Designing a minibinder for small ribosomal subunit protein bS6

The target is bS6 from unclassified Candidatus Margulisiibacteriota.

Target sequence: MKKYELIVIFHPEMQDEEINKNLEEIQKVIVSKKGEVFGVDKWGIREIATEFDKTNSGFYVLIDFEGDNEILNKLYSSLKVNERVVRYLLTVKVIEKEKVVKASK

Starting binder sequence: MYTITLTDGATFTISDEIIEEFIEMAEEMDDMDPEERAEYSAESMDYQEIKIEDAPGFSANQRRQIMRMAFAKGLILHAEANQ

This is the structural model for those sequences.
């Protein structure tokens, strides 16, 4: 089991009820495979644009969880076919100070 | 230049070069399995964060949020280019 961060981006026009249902499904995949969800943080509507680029916004959610390779494979398969998900980014959660070990005397 | 608004309301303007590099990183991930992608994504954000680590007035948490959002934009642009 490792710690991960998952950013899920939903279409900005989605209703809160539909977003919550999709988030519950994601959490069920994690928990049903013996993972653990530490937090679900709704960032809300976000837009990253230039003056020349038509803005495309999305509803961003950050999910902190613990899982293994089986959970990652299942999440990717589920998110890949989910038409409600614009994009997703799954990253391993790196402990920022592990490079500076406590025993570095 | 891309403008990122953080959840606390702060704004950061990120260079096109950083976004273009995240697009390339997204393309590299196409050939990886999910575990490899998760590790590569973390390394990619760590690498790019160094380029903004001296930005005055931004905490480590804010810089990480900037990286998450910038990479997410790179992924969106990568997907659009292949549609």
């Amino acid at each position: 089991m490792k710690k991960y961060e998952l950013i899920v981006i939903f279409h900005p026009e989605m209703q809160d009820e539909e977003i919550n249902k999709n988030l519950e499904e994601i959490q069920k995949v994690i928990v049903s495979k013996k993972g653990e969800v530490f937090g679900v943080d709704k960032w809300g509507i976000r837009e990253i644009a230039t003056e020349f680029d038509k803005t495309n916004s999305g509803f961003y959610v950050l999910i902190d969880f613990e899982g293994d390779n089986e959970i990652l494979n299942k999440l990717y398969s589920s998110l890949k076919v989910n038409e409600r998900v614009v994009r997703y980014l799954l990253t391993v959660k790196v402990i920022e100070k592990e490079k500076v070990v406590k025993a570095s005397k | 230049m891309y403008t990122i608004t953080l959840t606390d309301g702060a704004t950061f303007t990120i260079s096109d070069e950083i976004i273009e590099e995240f697009i390339e990183m997204a393309e590299e991930m196409d050939d990886m399995d999910p575990e490899e992608r998760a590790e590569y994504s973390a390394e990619s954000m760590d690498y790019q964060e160094i380029k903004i680590e001296d930005a005055p007035g931004f905490s480590a948490n804010q810089r990480r949020q900037i990286m998450r959002m910038a990479f997410a934009k790179g992924l969106i642009l990568h997907a659009e280019a292949n549609q």

Every structure and binding outcome here is predicted by computation, not measured.

Design 1. Q: The binder's Tyr2 lies against target Ile48, Ala49 and Thr50, Phe71 against target Leu89, and Lys73 against target Ile48 and Asp53. Does Y2H/F71D/K73R improve predicted binding? A: No, it falls sharply, and the starting binder remains the running best. No reliable complex emerges. A charge beside hydrophobic Leu89 may be costly, but the substitutions cannot be separated.

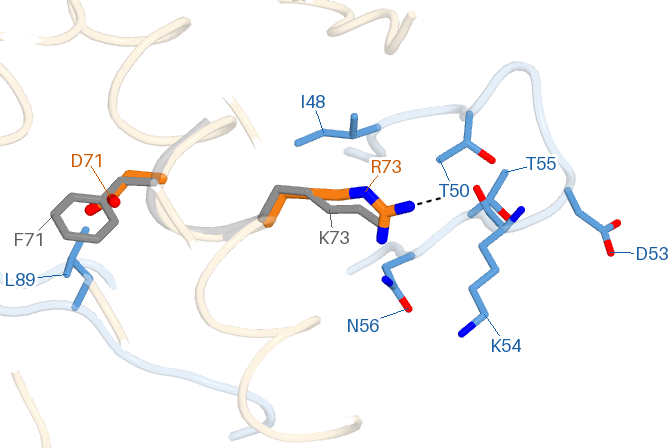
K73R and F71D near target Ile48, Asp53 and Leu89, with old side chains gray, new ones orange and target residues blue. These views use one predicted model apiece and draw its polar contacts as dashes; the text follows the consensus of the predictions, so the two can differ.

Design 2. Q: The binder's Ala38 nestles against target Tyr4, Leu90 and Thr91, with a backbone hydrogen bond to Val92. Its Leu75 meets target Arg87 and Leu89, and Glu80 grazes target Asn56. What is A38R/L75V/E80D likely to do to binding? A: Likely diminish it greatly. The binder finds no convincing placement, perhaps because arginine overfills alanine's space.

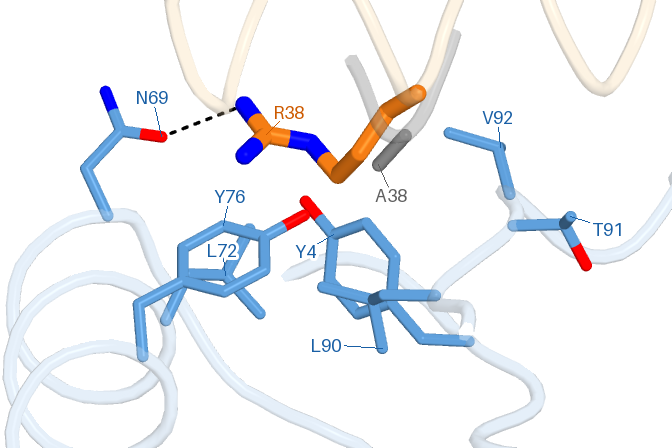
A38R beside target Tyr4, Leu90, Thr91 and Val92.

Design 3. Q: The binder's Leu6 makes a backbone hydrogen bond to target Arg46, and Ala72 just reaches target Ile9, Tyr60 and Leu89. How would affinity compare with L6E/A72V? A: Predicted affinity is roughly unchanged, so neither is kept. Val72 sits more firmly against those residues and target Arg87, but hydrogen bonds to Arg46 and contacts with target Trp43 disappear. Gains and losses may cancel.

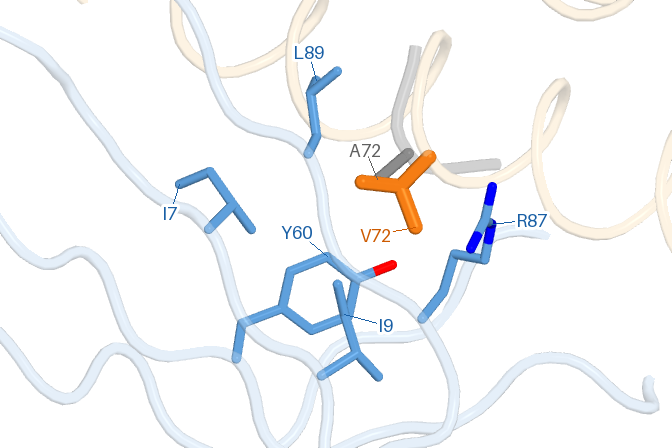
A72V among target Ile9, Tyr60, Arg87 and Leu89.

Design 4. Q: The binder's Ile4 rests on target Ile48, Ala72 skims target Ile9, Tyr60 and Leu89, and Leu75 covers target Arg87 and Leu89. Is binding worse or better with I4T/A72Y/L75D? A: Worse, as modelled. Thr4 hydrogen-bonds to target Glu47's backbone, Tyr72 meets Ile9, Tyr60 and Arg87, and Asp75 forms a salt bridge with Arg87. The new polar bonds may not repay the lost hydrophobic cover on Leu89.

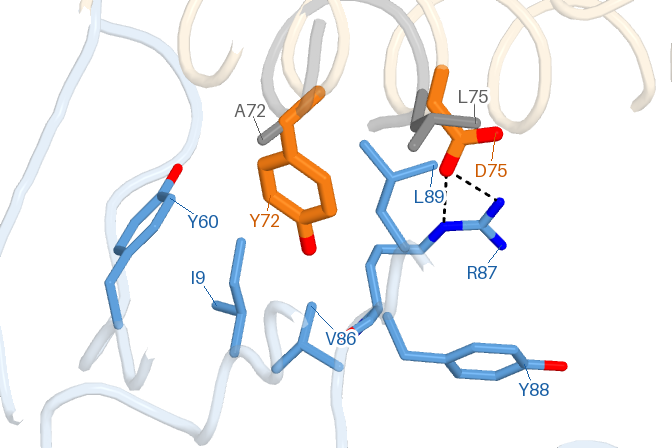
A72Y and L75D near target Ile9, Tyr60, Arg87 and Leu89.

Design 5. Q: The binder's Thr5 hydrogen-bonds to target Arg46, Arg68 contacts target Glu5 and Trp43, and Ala72 brushes target Ile9, Tyr60 and Leu89. Does T5S/R68I/A72L show enhanced affinity over the running best? A: Yes, predicted affinity is enhanced, and this becomes the running best. Leu72 fills a patch formed by target Ile7, Ile9, Tyr60, Arg87, Tyr88 and Leu89, while Ile68 meets Ile7 and Trp43. Binder Arg64 takes over the salt bridge to Glu5, and Ser5 touches only lightly. Fuller hydrophobic burial probably helps, though no substitution is tested alone.

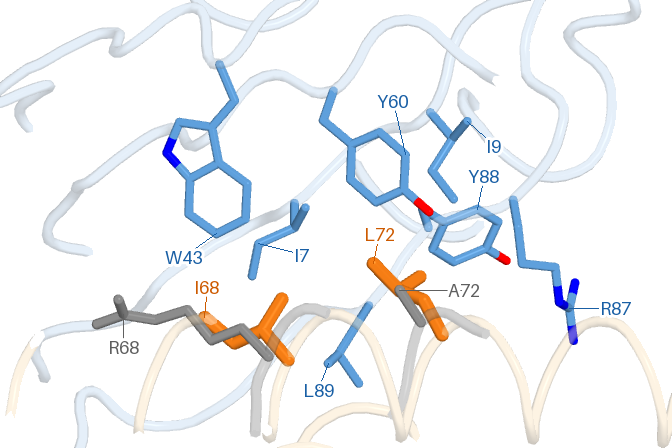
A72L and R68I against target Ile7, Ile9, Trp43, Tyr60 and Leu89.

Design 6. Q: The binder's Arg37 leans on target Tyr76, Arg64 pairs with target Glu5, and Ile68 touches target Ile7 and Trp43. Does R37F/R64I/I68V make the binder bind better? A: No, it is predicted to bind worse. Phe37 shifts to target Leu89 and Leu90, Ile64 loses contact, and Val68 keeps the same partners. Giving up the salt bridge and Tyr76 may explain the decline.

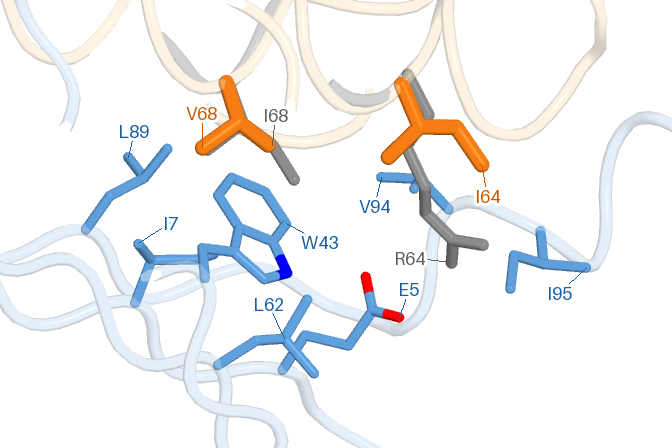
I68V and R64I near target Glu5, Ile7 and Trp43.

Design 7. Q: The binder's Arg37 touches target Tyr76, Ala38 fits against target Tyr4 and Leu90 through Val92, and Met45 covers target Leu89 and Thr91. What is R37K/A38F/M45E likely to do? A: Likely weaken binding greatly. Lys37 and Glu45 disengage, while Phe38 meets target Leu72 and Leu90 without the backbone bond to Val92. The ring may push the binder's second helix out of position.

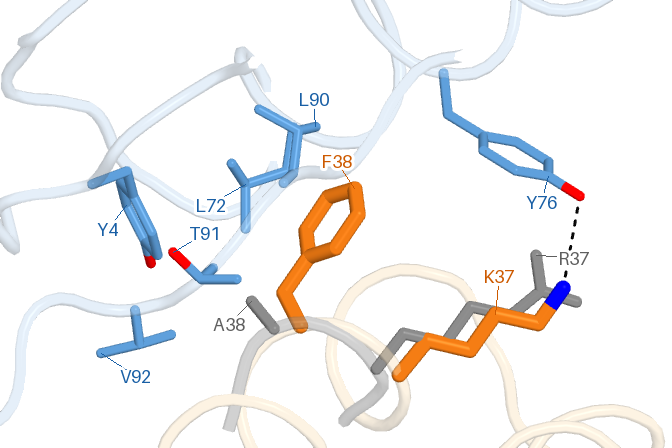
A38F and R37K near target Tyr4, Leu72, Tyr76 and Leu90.

Design 8. Q: The binder's Glu53 has no lasting target partner, Met69 spans target Trp43, Arg46, Ile48 and Tyr60, and Leu72 fills the patch around target Ile9. How would affinity compare with E53N/M69V/L72P? A: It is predicted to be much lower. Asn53 stays unengaged, Val69 loses Ile48, and Pro72 retains only target Ile7 and Leu89. Proline probably distorts the binder's third helix as well as underfilling the patch.

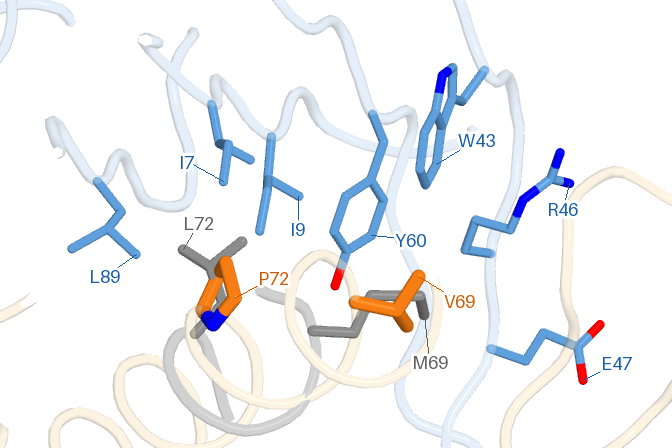
L72P and M69V near target Ile7, Trp43, Arg46, Tyr60 and Leu89.

Design 9. Q: The binder's Arg37 rests on target Tyr76, and Asp46 grazes target Val94. Is binding worse or better with R37Q/D46R? A: Better, by prediction, and both are carried into the new running best. Gln37 still rests on Tyr76 and adds a hydrogen bond to it, while binder Arg46 has no stable partner. Binder Ser5 gains hydrogen bonds to target Glu47's backbone, although some Trp43 contacts go. The new bonds plausibly help, but neither substitution is isolated.

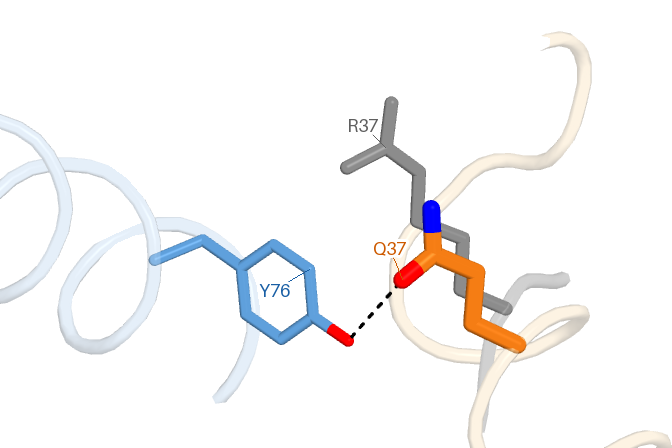
R37Q beside target Tyr76.

Design 10. Q: The binder's Ile18 makes no lasting target contact, and Phe71 touches target Leu89. Does I18M/F71L enhance affinity over the running best? A: No, computed affinity is diminished. Leu71 still meets Leu89 and Met18 stays unengaged, but binder Ser5 loses its bonds to target Glu47. The contacts at the changed positions do not explain the result.

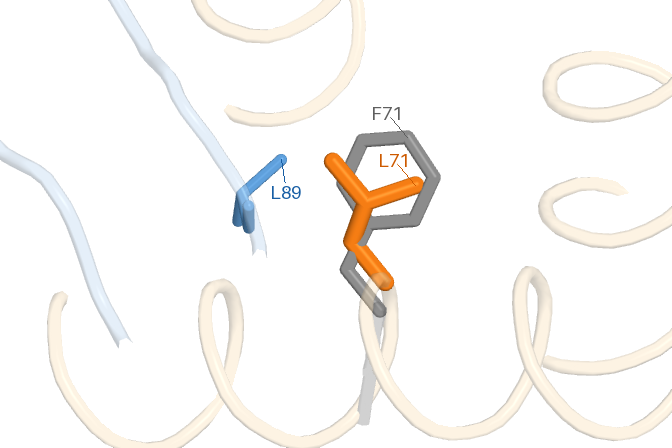
F71L beside target Leu89.

Design 11. Q: The binder's Tyr2 lies over target Ile48 and Thr50, its Arg46 is unengaged, and Gln65 touches target Trp43 and hydrogen-bonds to target Arg46. Does Y2N/R46N/Q65A improve binding? A: No, predicted binding drops. Asn2 keeps only Thr50, Ala65 keeps only Trp43, and Asn46 has no partner. The shorter side chains likely sacrifice useful contacts.

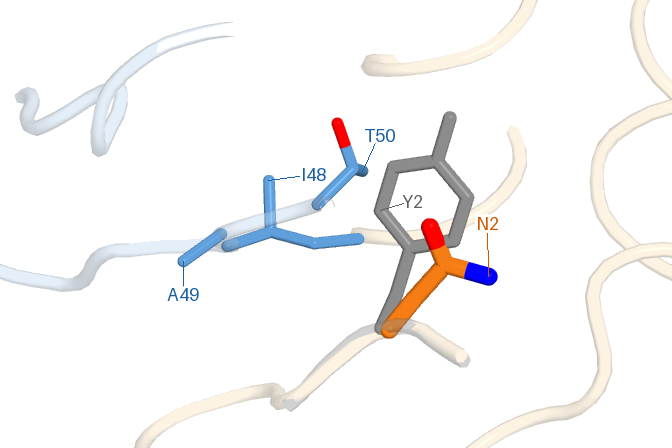
Y2N near target Ile48, Ala49 and Thr50.

Design 12. Q: The binder's Met1 skims target Ala49 and Thr50, Phe71 meets target Leu89, and Leu75 meets target Arg87 and Leu89. What is M1G/F71L/L75M likely to do to binding? A: Likely nothing, so the running best stands. Each replacement keeps the same partners, suggesting that positions 71 and 75 accept other hydrophobic side chains.

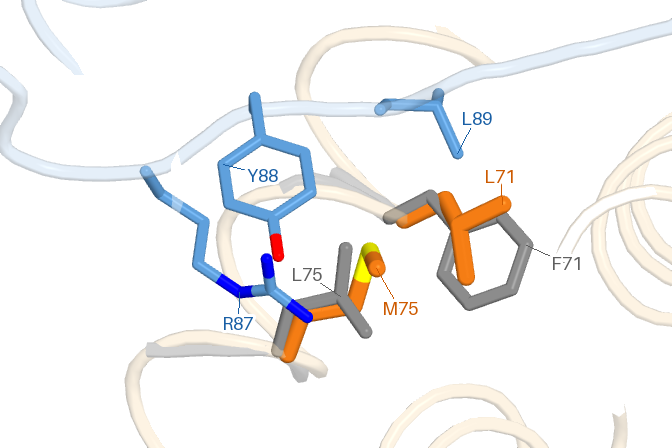
L75M and F71L against target Arg87 and Leu89.

Design 13. Q: The binder's Glu35 pairs with target Lys2, hydrogen-bonds to target Asn69 and touches target Leu72. The binder's own Leu72 fills the patch around target Ile9 and Tyr60. How would affinity compare with E35M/L72M? A: Predicted affinity is lower. Met35 keeps surface contact but forms neither polar bond, and Met72 loses Tyr60. Either loss could matter.

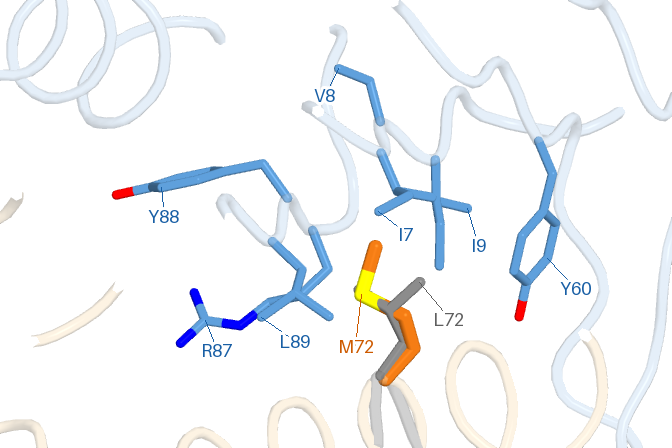
L72M among target Ile7, Ile9, Tyr60, Arg87 and Leu89.

Design 14. Q: The binder's Leu6 brushes target Arg46, Thr7 hydrogen-bonds to it, and Met69 lies against it and target Tyr60. Is binding worse or better with L6G/T7Y/M69E? A: Far worse, in the model. Tyr7 leans on Arg46 and Glu69 forms a salt bridge with it, but Gly6 loses touch, and the Tyr60 contact and binder Ser5's bonds to target Glu47 vanish. Glycine may loosen the strand, and glutamate may suit the aromatic neighbour poorly.

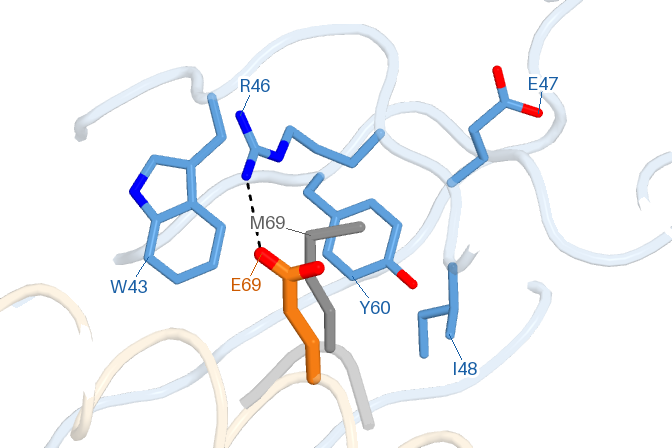
M69E near target Trp43, Arg46 and Tyr60.

Design 15. Q: The binder's Ala38 sits tightly by target Tyr4 and Leu90 through Val92, Glu43 is unengaged, and Leu72 occupies the patch around target Ile9. Does A38W/E43Y/L72F enhance affinity? A: No, predicted affinity is greatly diminished. Phe72 keeps leucine's partners and Tyr43 gains none. Trp38 reaches target Leu6, Tyr76, Tyr88 and Leu90 but loses the backbone bond to Val92. Bulk at position 38 is again the suspect, though never tested alone.

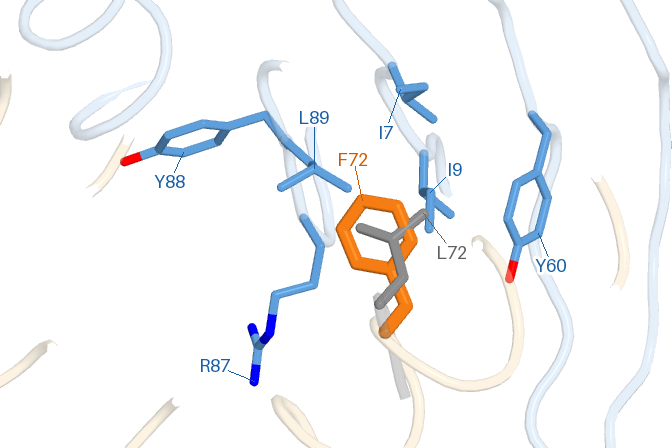
L72F among target Ile7, Ile9, Tyr60, Tyr88 and Leu89.

Design 16. Q: The binder's Ser5 hydrogen-bonds to target Glu47, Ile68 meets target Ile7 and Trp43, and Phe71 meets target Leu89. Does S5K/I68M/F71L strengthen binding? A: No, it is expected to bind worse. Met68 adds target Leu62 and Leu71 keeps Leu89, but Lys5 retains only the backbone-to-backbone bond with Glu47. Losing serine's hydroxyl may contribute.

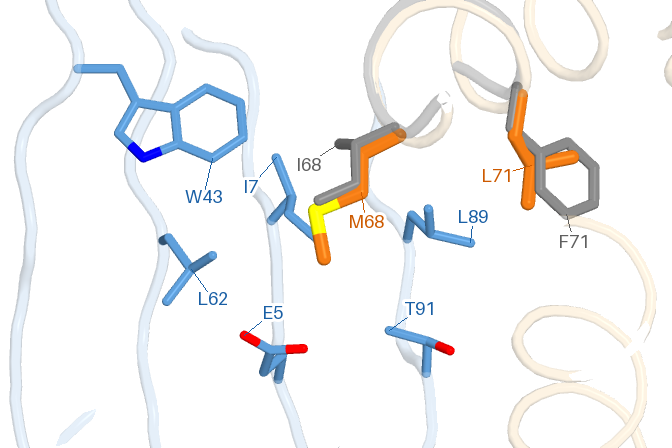
I68M and F71L near target Ile7, Trp43, Leu62 and Leu89.

Design 17. Q: The binder's Ile4 rests on target Ile48, and Tyr40 has no lasting target partner. What is I4M/Y40F likely to do to binding? A: Likely nothing, so neither is kept. Met4 still covers Ile48 and Phe40 stays unengaged, probably leaving the interface chemistry much as it was.

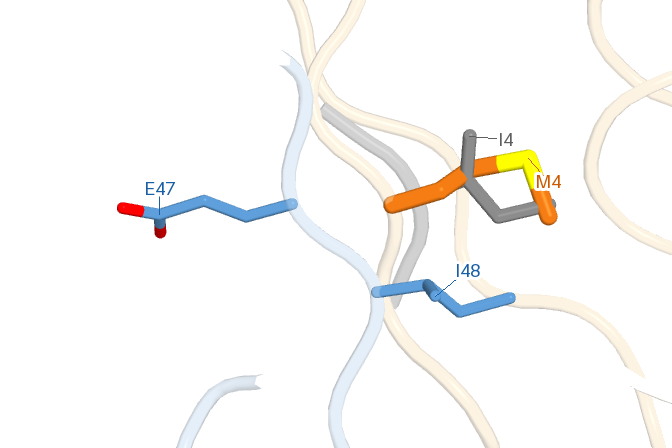
I4M beside target Glu47 and Ile48.

The overall best is design 9, carrying T5S/R37Q/D46R/R68I/A72L. It is predicted to bind better than the starting binder, with a confidently modelled interface.

Final binder sequence: MYTISLTDGATFTISDEIIEEFIEMAEEMDDMDPEEQAEYSAESMRYQEIKIEDAPGFSANQRRQIMIMAFLKGLILHAEANQ

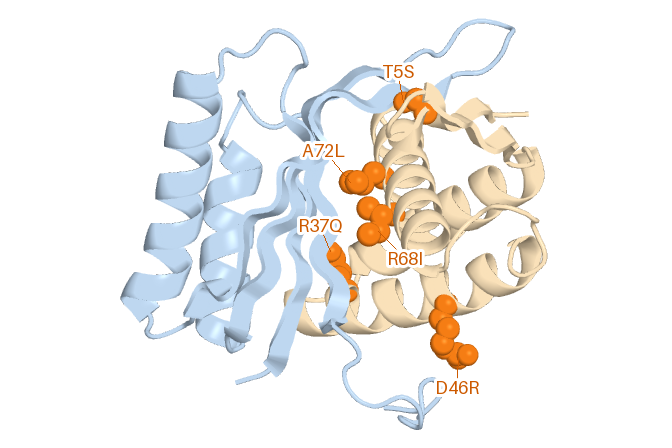
The final complex, with the target pale blue, the binder pale orange and side chains that differ from the start as orange spheres.

The predictions favor a hydrophobic third helix. Binder Leu72 fills the patch around target Ile9, Tyr60 and Leu89, flanked by Ile68, Met69, Phe71 and Leu75, with some latitude at 71 and 75. On the second helix, they favor small Ala38 against target Leu90 through Val92, and Met45 over target Leu89 and Thr91. Along the binder's strand, they favor Tyr2 and a hydrophobic residue 4 over target Ile48, with Ser5 bonded to target Glu47.

Polar partners suit the rim: binder Glu35 with target Lys2, Gln37 with target Tyr76, Arg64 with target Glu5, and Gln65 with target Arg46. The predictions argue against bulk at binder position 38, proline at 72, and acidic residues at 45, 69, 71 or 75, even where a salt bridge forms. Because the substitutions always come in groups, each preference remains an inference.